The target is photosystem I assembly protein Ycf3 from Microcystis aeruginosa.

Target sequence: MAYLNRGVLYYHQQQEPDLALSDYNQAININPREAQAYANRGVLYYYRQEREKAIRDLRQAAELFRQQGDAFYEEIMKVLRELGAV

Starting minibinder sequence: SGKAMKDMTREEQIREYKKPLRFSQRMYRRVVAAGKSPRNKILAKLYLALIRDDKKLIKALEAQ

A model of the two together, with the target as the first chain:
């Protein structure tokens, strides 16, 4: 089960990328194996043009989804290949 | 003031998963509106993937 807890809730209501980043950081701090939090943060880092941080997070999300048998792994891997990161 | 997902009711869990879904939908619209650069095409694919995954999870919770 994914652990995106209530800290993420309040900051997302403001709809700002910087607040969403803070929410994902907190979600990862609470559950360092939450694949979706790494995926969300990686995508946001890519939006912010922080390529190295984006790739690091997307790789972590892919590995966690792979371990969980989650098909989302394949979608992330497609993008990582397009970025030349695999 | 956070609550672990395992301690939430199903309705509370659905509300929680809808929040990142709504954010991803807003970001998708922003990225599409910004134009079709190579960067924006990748971002659009990524946000669509996040949206699909969140909807799948919410649908599974709703079916219980």
């Amino acid at each position: 089960m994914a652990y995106l807890n209530r800290g993420v809730l309040y900051y997302h209501q403001q709809q700002e990328p910087d607040l969403a980043l803070s929410d994902y950081n907190q979600a990862i701090n609470i559950n360092p194996r939450e694949a979706q939090a790494y995926a969300n943060r990686g995508v946001l880092y890519y939006y912010r043009q922080e390529r190295e941080k984006a790739i690091r997070d997307l790789r972590q999300a892919a590995e966690l989804f792979r371990q969980q048998g989650d098909a989302f792994y394949e979608e992330i891997m497609k993008v990582l290949r397009e970025l030349g990161a695999v | 003031s956070g609550k672990a997902m395992k301690d939430m009711t199903r309705e509370e869990q659905i509300r929680e998963y809808k929040k990142p879904l709504r954010f991803s939908q807003r970001m998708y619209r922003r990225v599409v509106a910004a134009g079709k650069s190579p960067r924006n095409k990748i971002l659009a694919k990524l946000y669509l993937a996040l949206i699909r995954d969140d909807k799948k999870l919410i649908k599974a919770l709703e079916a219980q």

All structures and effects described here were predicted by computer, and none was measured.

## Candidate 1: Pro20Tyr

The predicted call on Pro20Tyr, in the binder's first helix, was worse binding than the starting design. Pro20 had made no lasting contact with the target, and with tyrosine there, the binder could no longer be placed reliably. A large aromatic ring may have been hard to accommodate, but the contacts did not show why. The starting sequence remained the working design.

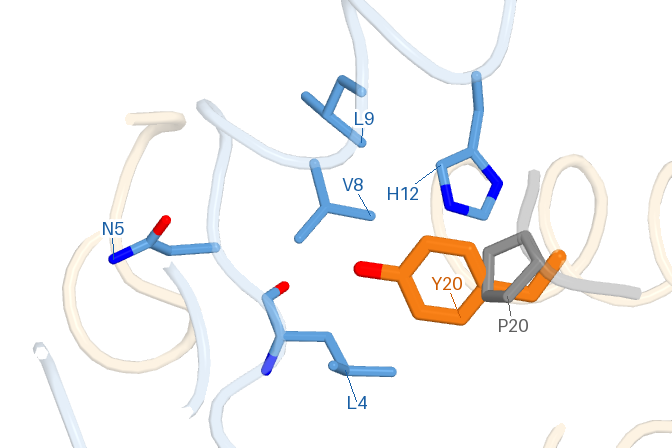
Pro20Tyr laid onto the earlier design's pose near target Leu4, Asn5, Val8, Leu9 and His12, with the old side chain gray, the new one orange and target residues blue. In every panel, a dashed line is a polar contact in that particular model; the text follows the consensus of the predictions, so the two can differ.

## Candidate 2: Pro20Lys

Pro20Lys left the binder's modelled hold on the target looser than that of the working design. Lysine is flexible and positively charged, quite unlike tyrosine, yet it too left the binding pose uncertain. Both reach much farther than proline, so size was a possible common cause. The mutation was dropped.

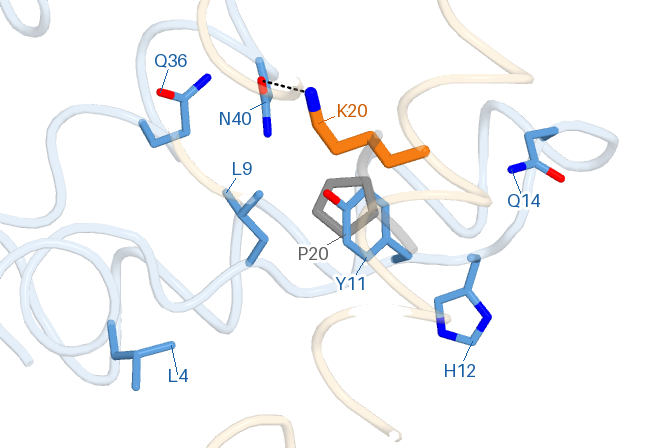
Pro20Lys, shown with target residues including Leu9, Tyr11, His12 and Gln14.

## Candidate 3: Ile42Val

With Ile42Val, in the binder's second helix, the predicted association seemed to deteriorate. Ile42 had rested against target Tyr46 and Leu83, whereas the valine variant had no dependable pose. Valine keeps isoleucine's branched, nonpolar character but is one carbon shorter, which suggested that this hydrophobic patch needed a side chain with enough reach to cover it. Isoleucine stayed.

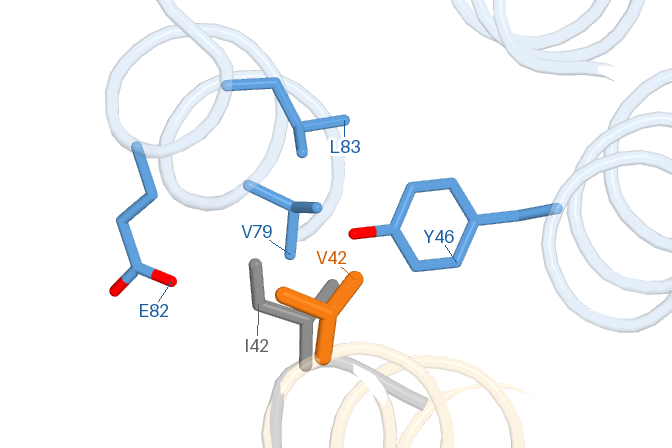
Ile42Val laid onto the earlier design's pose, with target Tyr46, Val79, Glu82 and Leu83.

## Candidate 4: Asp53Arg

Relative to the working design, Asp53Arg in the second helix was predicted to bind far better. Asp53 had hydrogen-bonded to target Gln36 and lain against target Phe72, but it also put a negative charge close to target Asp70. Arginine kept the Gln36 and Phe72 contacts, formed a salt bridge with Asp70 and reached target Phe65.

Turning repulsion into attraction probably explained part of the gain. Arginine also suits a mixed polar and aromatic site, because its flat guanidinium group can donate hydrogen bonds while lying against a ring. This candidate became the working design.

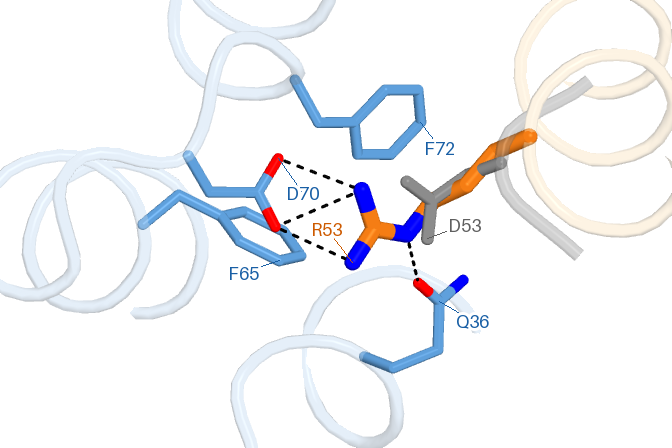
Asp53Arg, shown with target Gln36, Phe65, Asp70 and Phe72.

## Candidate 5: Pro20Ala

Engineered into the working design, Pro20Ala greatly tightened predicted binding. Like proline, alanine had no persistent contact with the target. However, the binder shifted its pose, and its Asp54 gained a hydrogen bond to target Gln36.

The benefit therefore appeared indirect. Proline lacks the backbone NH needed for regular helical hydrogen bonding, so alanine may have let the first helix settle differently without the bulk of tyrosine or lysine. Those two had been tested before Arg53 was present, which limited the comparison. Ala20 was carried forward.

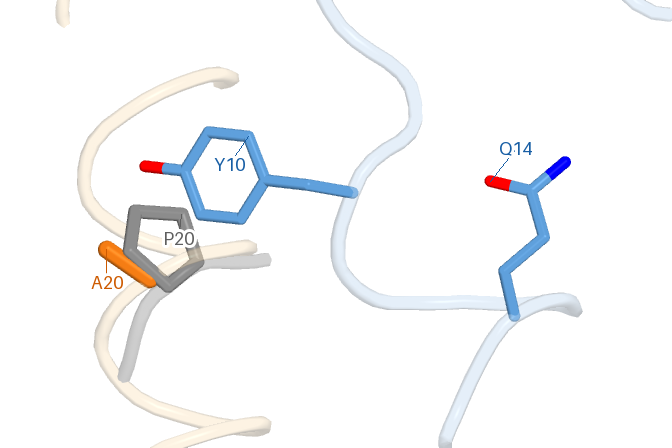
Pro20Ala, shown with target Tyr10 and Gln14.

## Candidate 6: Leu46Gln and Arg53His

For Leu46Gln together with Arg53His, both in the second helix, the computed verdict was far worse binding. Binder Leu46 had packed against target Val43 and Val79, while Arg53 had engaged target Gln36, Phe65, Asp70 and Phe72. The double mutant yielded no trustworthy pose.

Glutamine brought a polar amide to a nonpolar patch, and histidine is shorter than arginine and mostly uncharged at neutral pH. Either could have done the damage, and their effects could not be separated. Neither was kept.

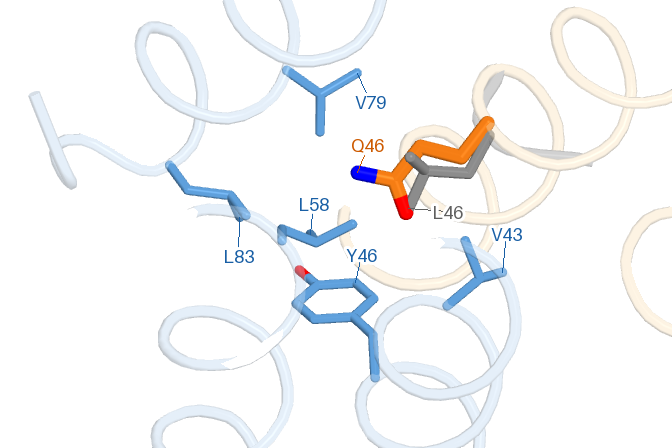
Leu46Gln laid onto the earlier design's pose, with target Val43, Tyr46, Leu58, Val79 and Leu83.

## Candidate 7: Ser1Ile

Ser1Ile, at the tip of the binder's N-terminal loop, left the predicted grip on the target looser. Serine had only grazed target Gln26, and isoleucine found no stable partner. A hydrophobic side chain offers little when it has nothing to pack against, although losing so faint a contact did not readily explain the decline. The working design kept Ser1.

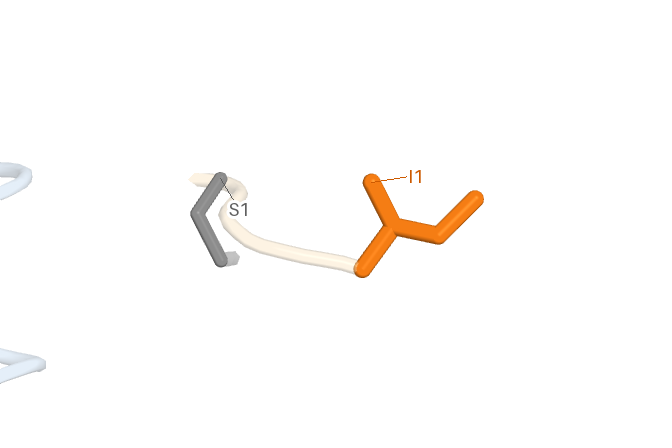
Ser1Ile, with the old binder laid onto the new pose and no target residue near enough to be drawn.

## Candidate 8: Pro38Arg

With Pro38Arg, early in the second helix, the modelled association seemed to hold at about the same level. Proline had made no regular contact, while arginine reached out to hydrogen-bond with the backbone of target Glu82. An added bond need not be a net gain: at the edge of an interface, it competes with water and restrains a flexible side chain. The mutation was not adopted.

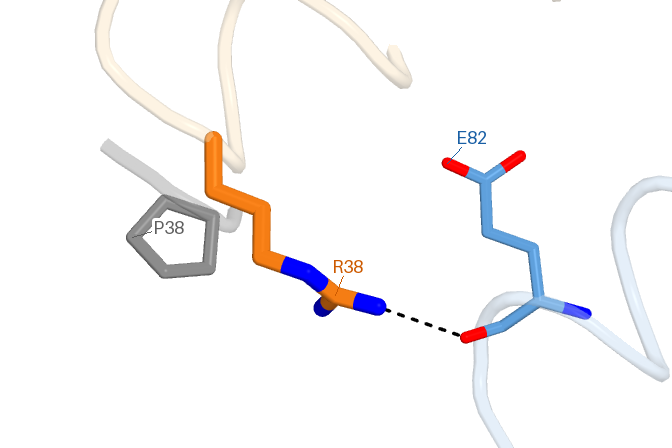
Pro38Arg, shown with target Glu82.

## Candidate 9: Ala20Ser and Ile42Phe

Compared with the working design, the combination of Ala20Ser and Ile42Phe was expected to bind better. In the first helix, serine brushed target Asn40, where alanine had lacked a steady partner. In the second, phenylalanine kept isoleucine's packing on target Tyr46 and Leu83 and extended it to Glu82.

Other contacts rearranged. Binder Arg39 exchanged its packing on target Tyr46 for a hydrogen bond to that residue's backbone. Binder Ala49 lost contact with target Phe72, and binder Arg52 lost its salt bridge to target Glu75.

A benefit from broader coverage at position 42 would fit the earlier setback with valine, and serine kept position 20 small. Neither mutation was tested alone, so the credit belonged to the pair. Both entered the working design.

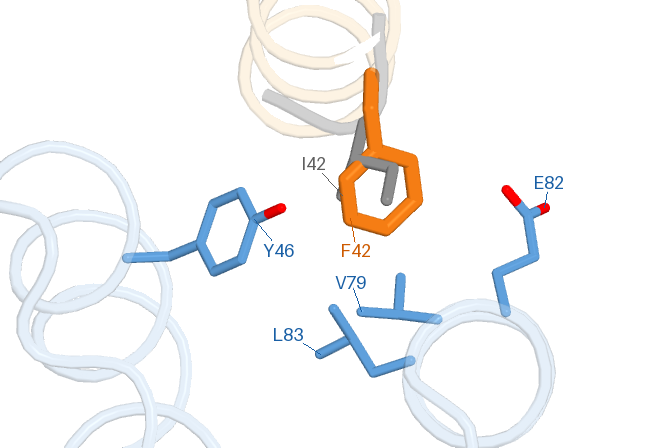
Ile42Phe, shown with target Tyr46, Val79, Glu82 and Leu83.

## Candidate 10: Ala4Ser

Introduced into the binder's N-terminal loop, Ala4Ser roughly preserved predicted binding. Alanine and serine both made only glancing contact with target Ile30 and Asn31. The added hydroxyl picked up no hydrogen bond to the target, consistent with a peripheral position that accepted either small residue. The working design was unchanged.

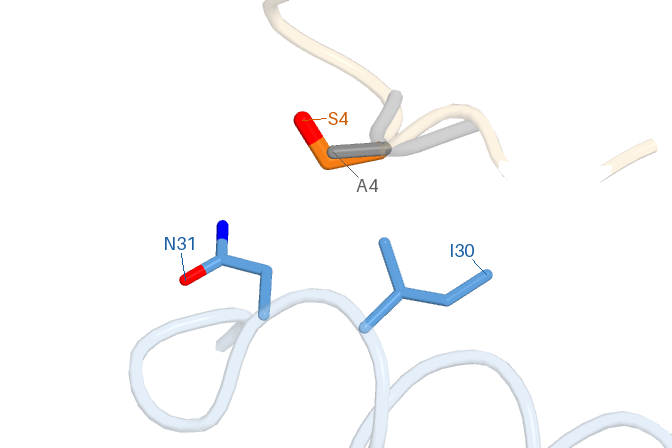
Ala4Ser, shown with target Ile30 and Asn31.

## Candidate 11: Arg39Lys and Arg53Tyr

The prediction for Arg39Lys combined with Arg53Tyr was worse binding. Binder Arg39 had hydrogen-bonded to the backbone of target Tyr46 and Tyr47 and leaned on target Gln49. Lysine kept only the bond to Tyr47. At the other end of the second helix, Tyr53 packed against target Gln36, Phe65, Asp70 and Phe72, but it lost the hydrogen bond to Gln36 and replaced the Asp70 salt bridge with a hydrogen bond.

Binder Ala49, Leu50 and Asp54 gained contacts with target Phe72, Asn40 and Gln36, respectively, while binder Arg30 lost its bond to the backbone of target Gln13. The extra packing apparently could not make up for the lost polar interactions, though the blame could not be assigned to either mutation. Both arginines stayed.

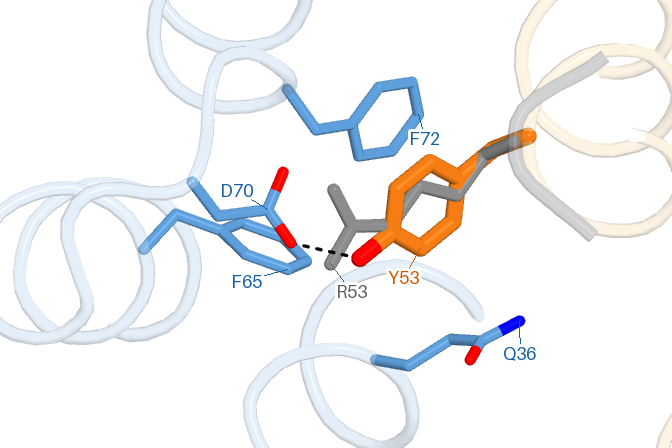
Arg53Tyr, shown with target Gln36, Phe65, Asp70 and Phe72.

## Candidate 12: Leu46Tyr

Leu46Tyr left the binder's computed hold on the target far looser. Leucine had sat against target Val43 and Val79. Tyrosine kept Val43 but lost Val79, instead packing on target Phe72 and hydrogen-bonding to target Gln36 and Asn40.

Binder Arg39 gained packing on target Tyr46 and Tyr47 but lost its bond to the Tyr46 backbone and its contact with Gln49. Binder Phe42 reached target Val79, and binder Leu50 came away from target Val43. The larger, more polar residue seemed to have disturbed a close hydrophobic fit, at a cost its new hydrogen bonds did not repay. Leucine was retained.

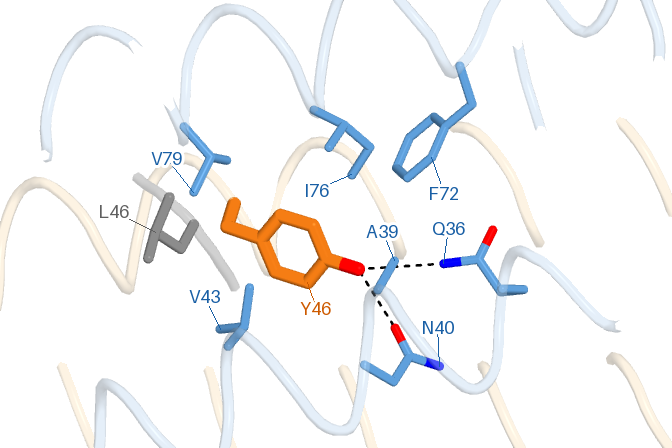
Leu46Tyr, shown with target residues including Gln36, Asn40, Val43, Phe72 and Val79.

## Candidate 13: Arg53Lys

With Arg53Lys, the predicted association seemed to deteriorate sharply. Lysine kept the salt bridge to target Asp70 and the packing on Phe72, but it merely rested against Gln36, where arginine had formed a hydrogen bond. Binder Ala49 gained contact with target Phe72, and binder Leu50 with target Ala39 and Asn40, without rescuing the result.

Positive charge alone was evidently insufficient. Arginine's longer reach and forked, planar tip probably let it serve Gln36 and Asp70 at once, which neither lysine nor tyrosine had done in the same way. Arg53 remained.

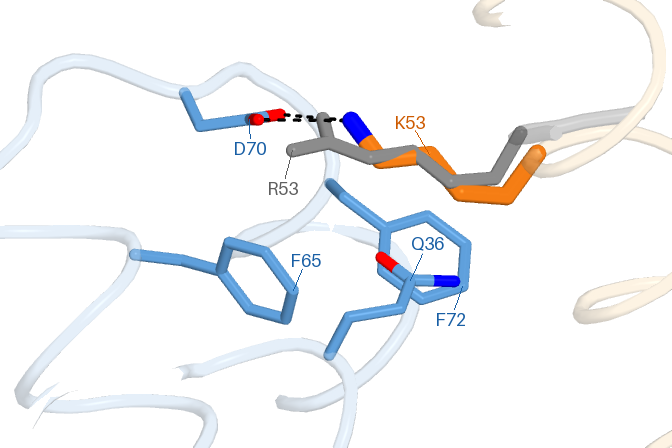
Arg53Lys, shown with target Gln36, Phe65, Asp70 and Phe72.

## Candidate 14: Arg39Leu

Against the working design, Arg39Leu was predicted to bind far worse. Arginine had been bonded to the backbone of target Tyr46 and Tyr47 and had packed on Gln49, while the leucine variant could not be positioned with confidence. Backbone carbonyls near the end of a helix are good hydrogen-bond acceptors, and leucine's side chain has nothing to donate. That probably cost the binder an anchor, and the mutation was discarded.

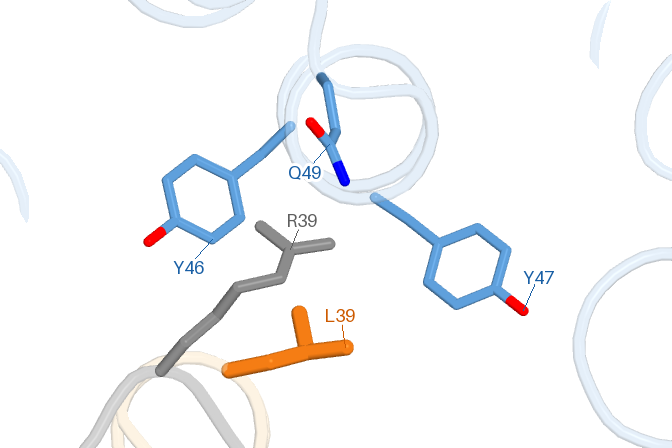
Arg39Leu, shown with target Tyr46, Tyr47 and Gln49.

## Candidate 15: Tyr47Asn

Placed in the binder's second helix, Tyr47Asn greatly loosened modelled binding. The binder's tyrosine had packed against target Val43, and with asparagine no convincing pose emerged. A short polar residue cannot cover a nonpolar surface as an aromatic ring does. Asparagine also favors helices less, so the binder's own structure may have suffered. Tyrosine was kept.

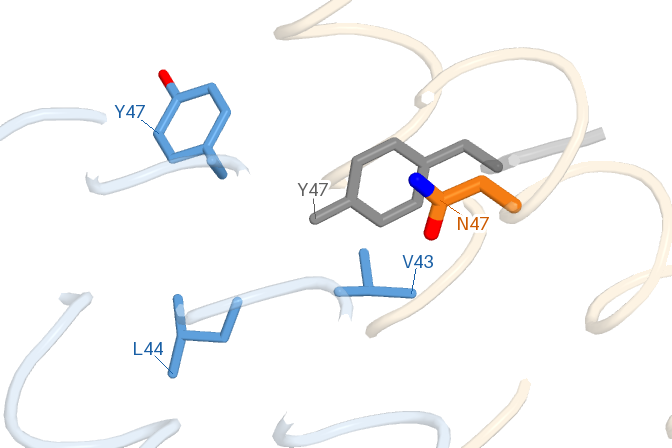
Tyr47Asn, shown with target Val43, Leu44 and Tyr47.

## Candidate 16: Gly2Ile

The predicted call on Gly2Ile, in the N-terminal loop, was no appreciable difference. Glycine had skimmed target Gln26 and Ile30, and isoleucine did the same despite its greater size. The loop apparently lay too lightly on the target to turn extra hydrophobic surface into useful packing. The mutation was not carried forward.

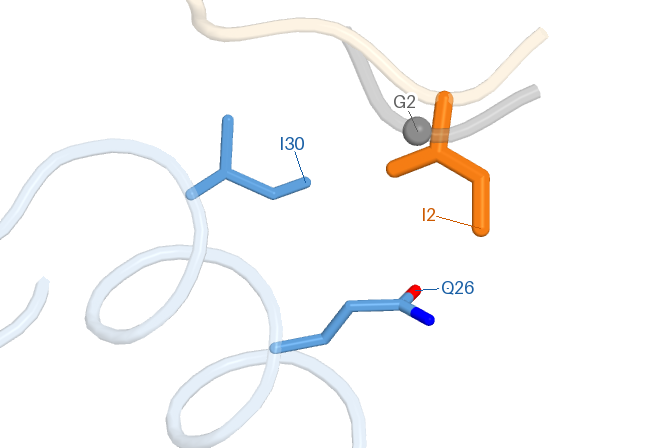
Gly2Ile, shown with target Gln26 and Ile30.

## What the predictions favored

The best design was candidate 9, which carried Pro20Ser, Ile42Phe and Asp53Arg. It had a confidently modelled interface and was predicted to bind far better than the starting design.

Final sequence: SGKAMKDMTREEQIREYKKSLRFSQRMYRRVVAAGKSPRNKFLAKLYLALIRRDKKLIKALEAQ

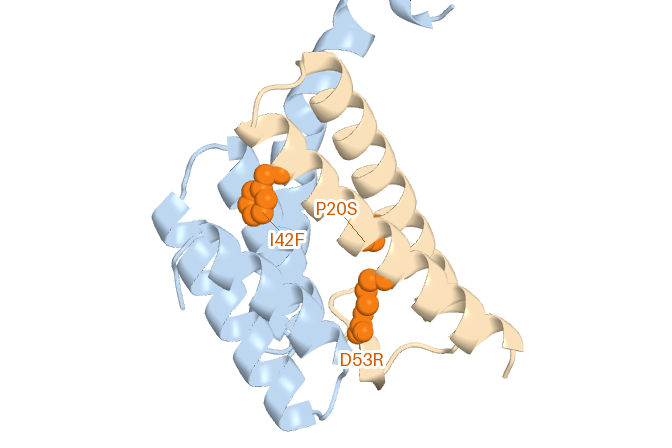
The whole final complex, with the target pale blue, the binder pale orange and side chains that differ from the start as orange spheres.

The predictions favored a second helix with a hydrophobic middle and an arginine toward each end. Binder Arg39 bonded to the backbone of target Tyr46 and Tyr47, while Arg53 engaged target Gln36, Asp70 and Phe72. Between them, the favored residues were a large nonpolar one at position 42 against target Tyr46 and Leu83, leucine at 46 against target Val43 and Val79, and an aromatic ring at 47 against target Val43. Binder Leu43 and Leu50 extended this packing, and Lys45 paired with target Glu82, though none of these three was varied.

In the first helix, the models preferred a small residue other than proline at position 20. Binder Phe23 covered target Pro17 and Ala20, Met27 and Val31 lay against target Tyr47, and Arg26 and Arg30 formed salt bridges with target Glu16, all likewise untested by mutation.

The predictions argued against a negative charge beside target Asp70, replacing either arginine at 39 or 53, shrinking positions 42 or 47, and putting large residues at 20 or tyrosine at 46. Changes to the N-terminal loop brought no predicted gain, and new hydrogen bonds did not compensate when the hydrophobic fit was disturbed.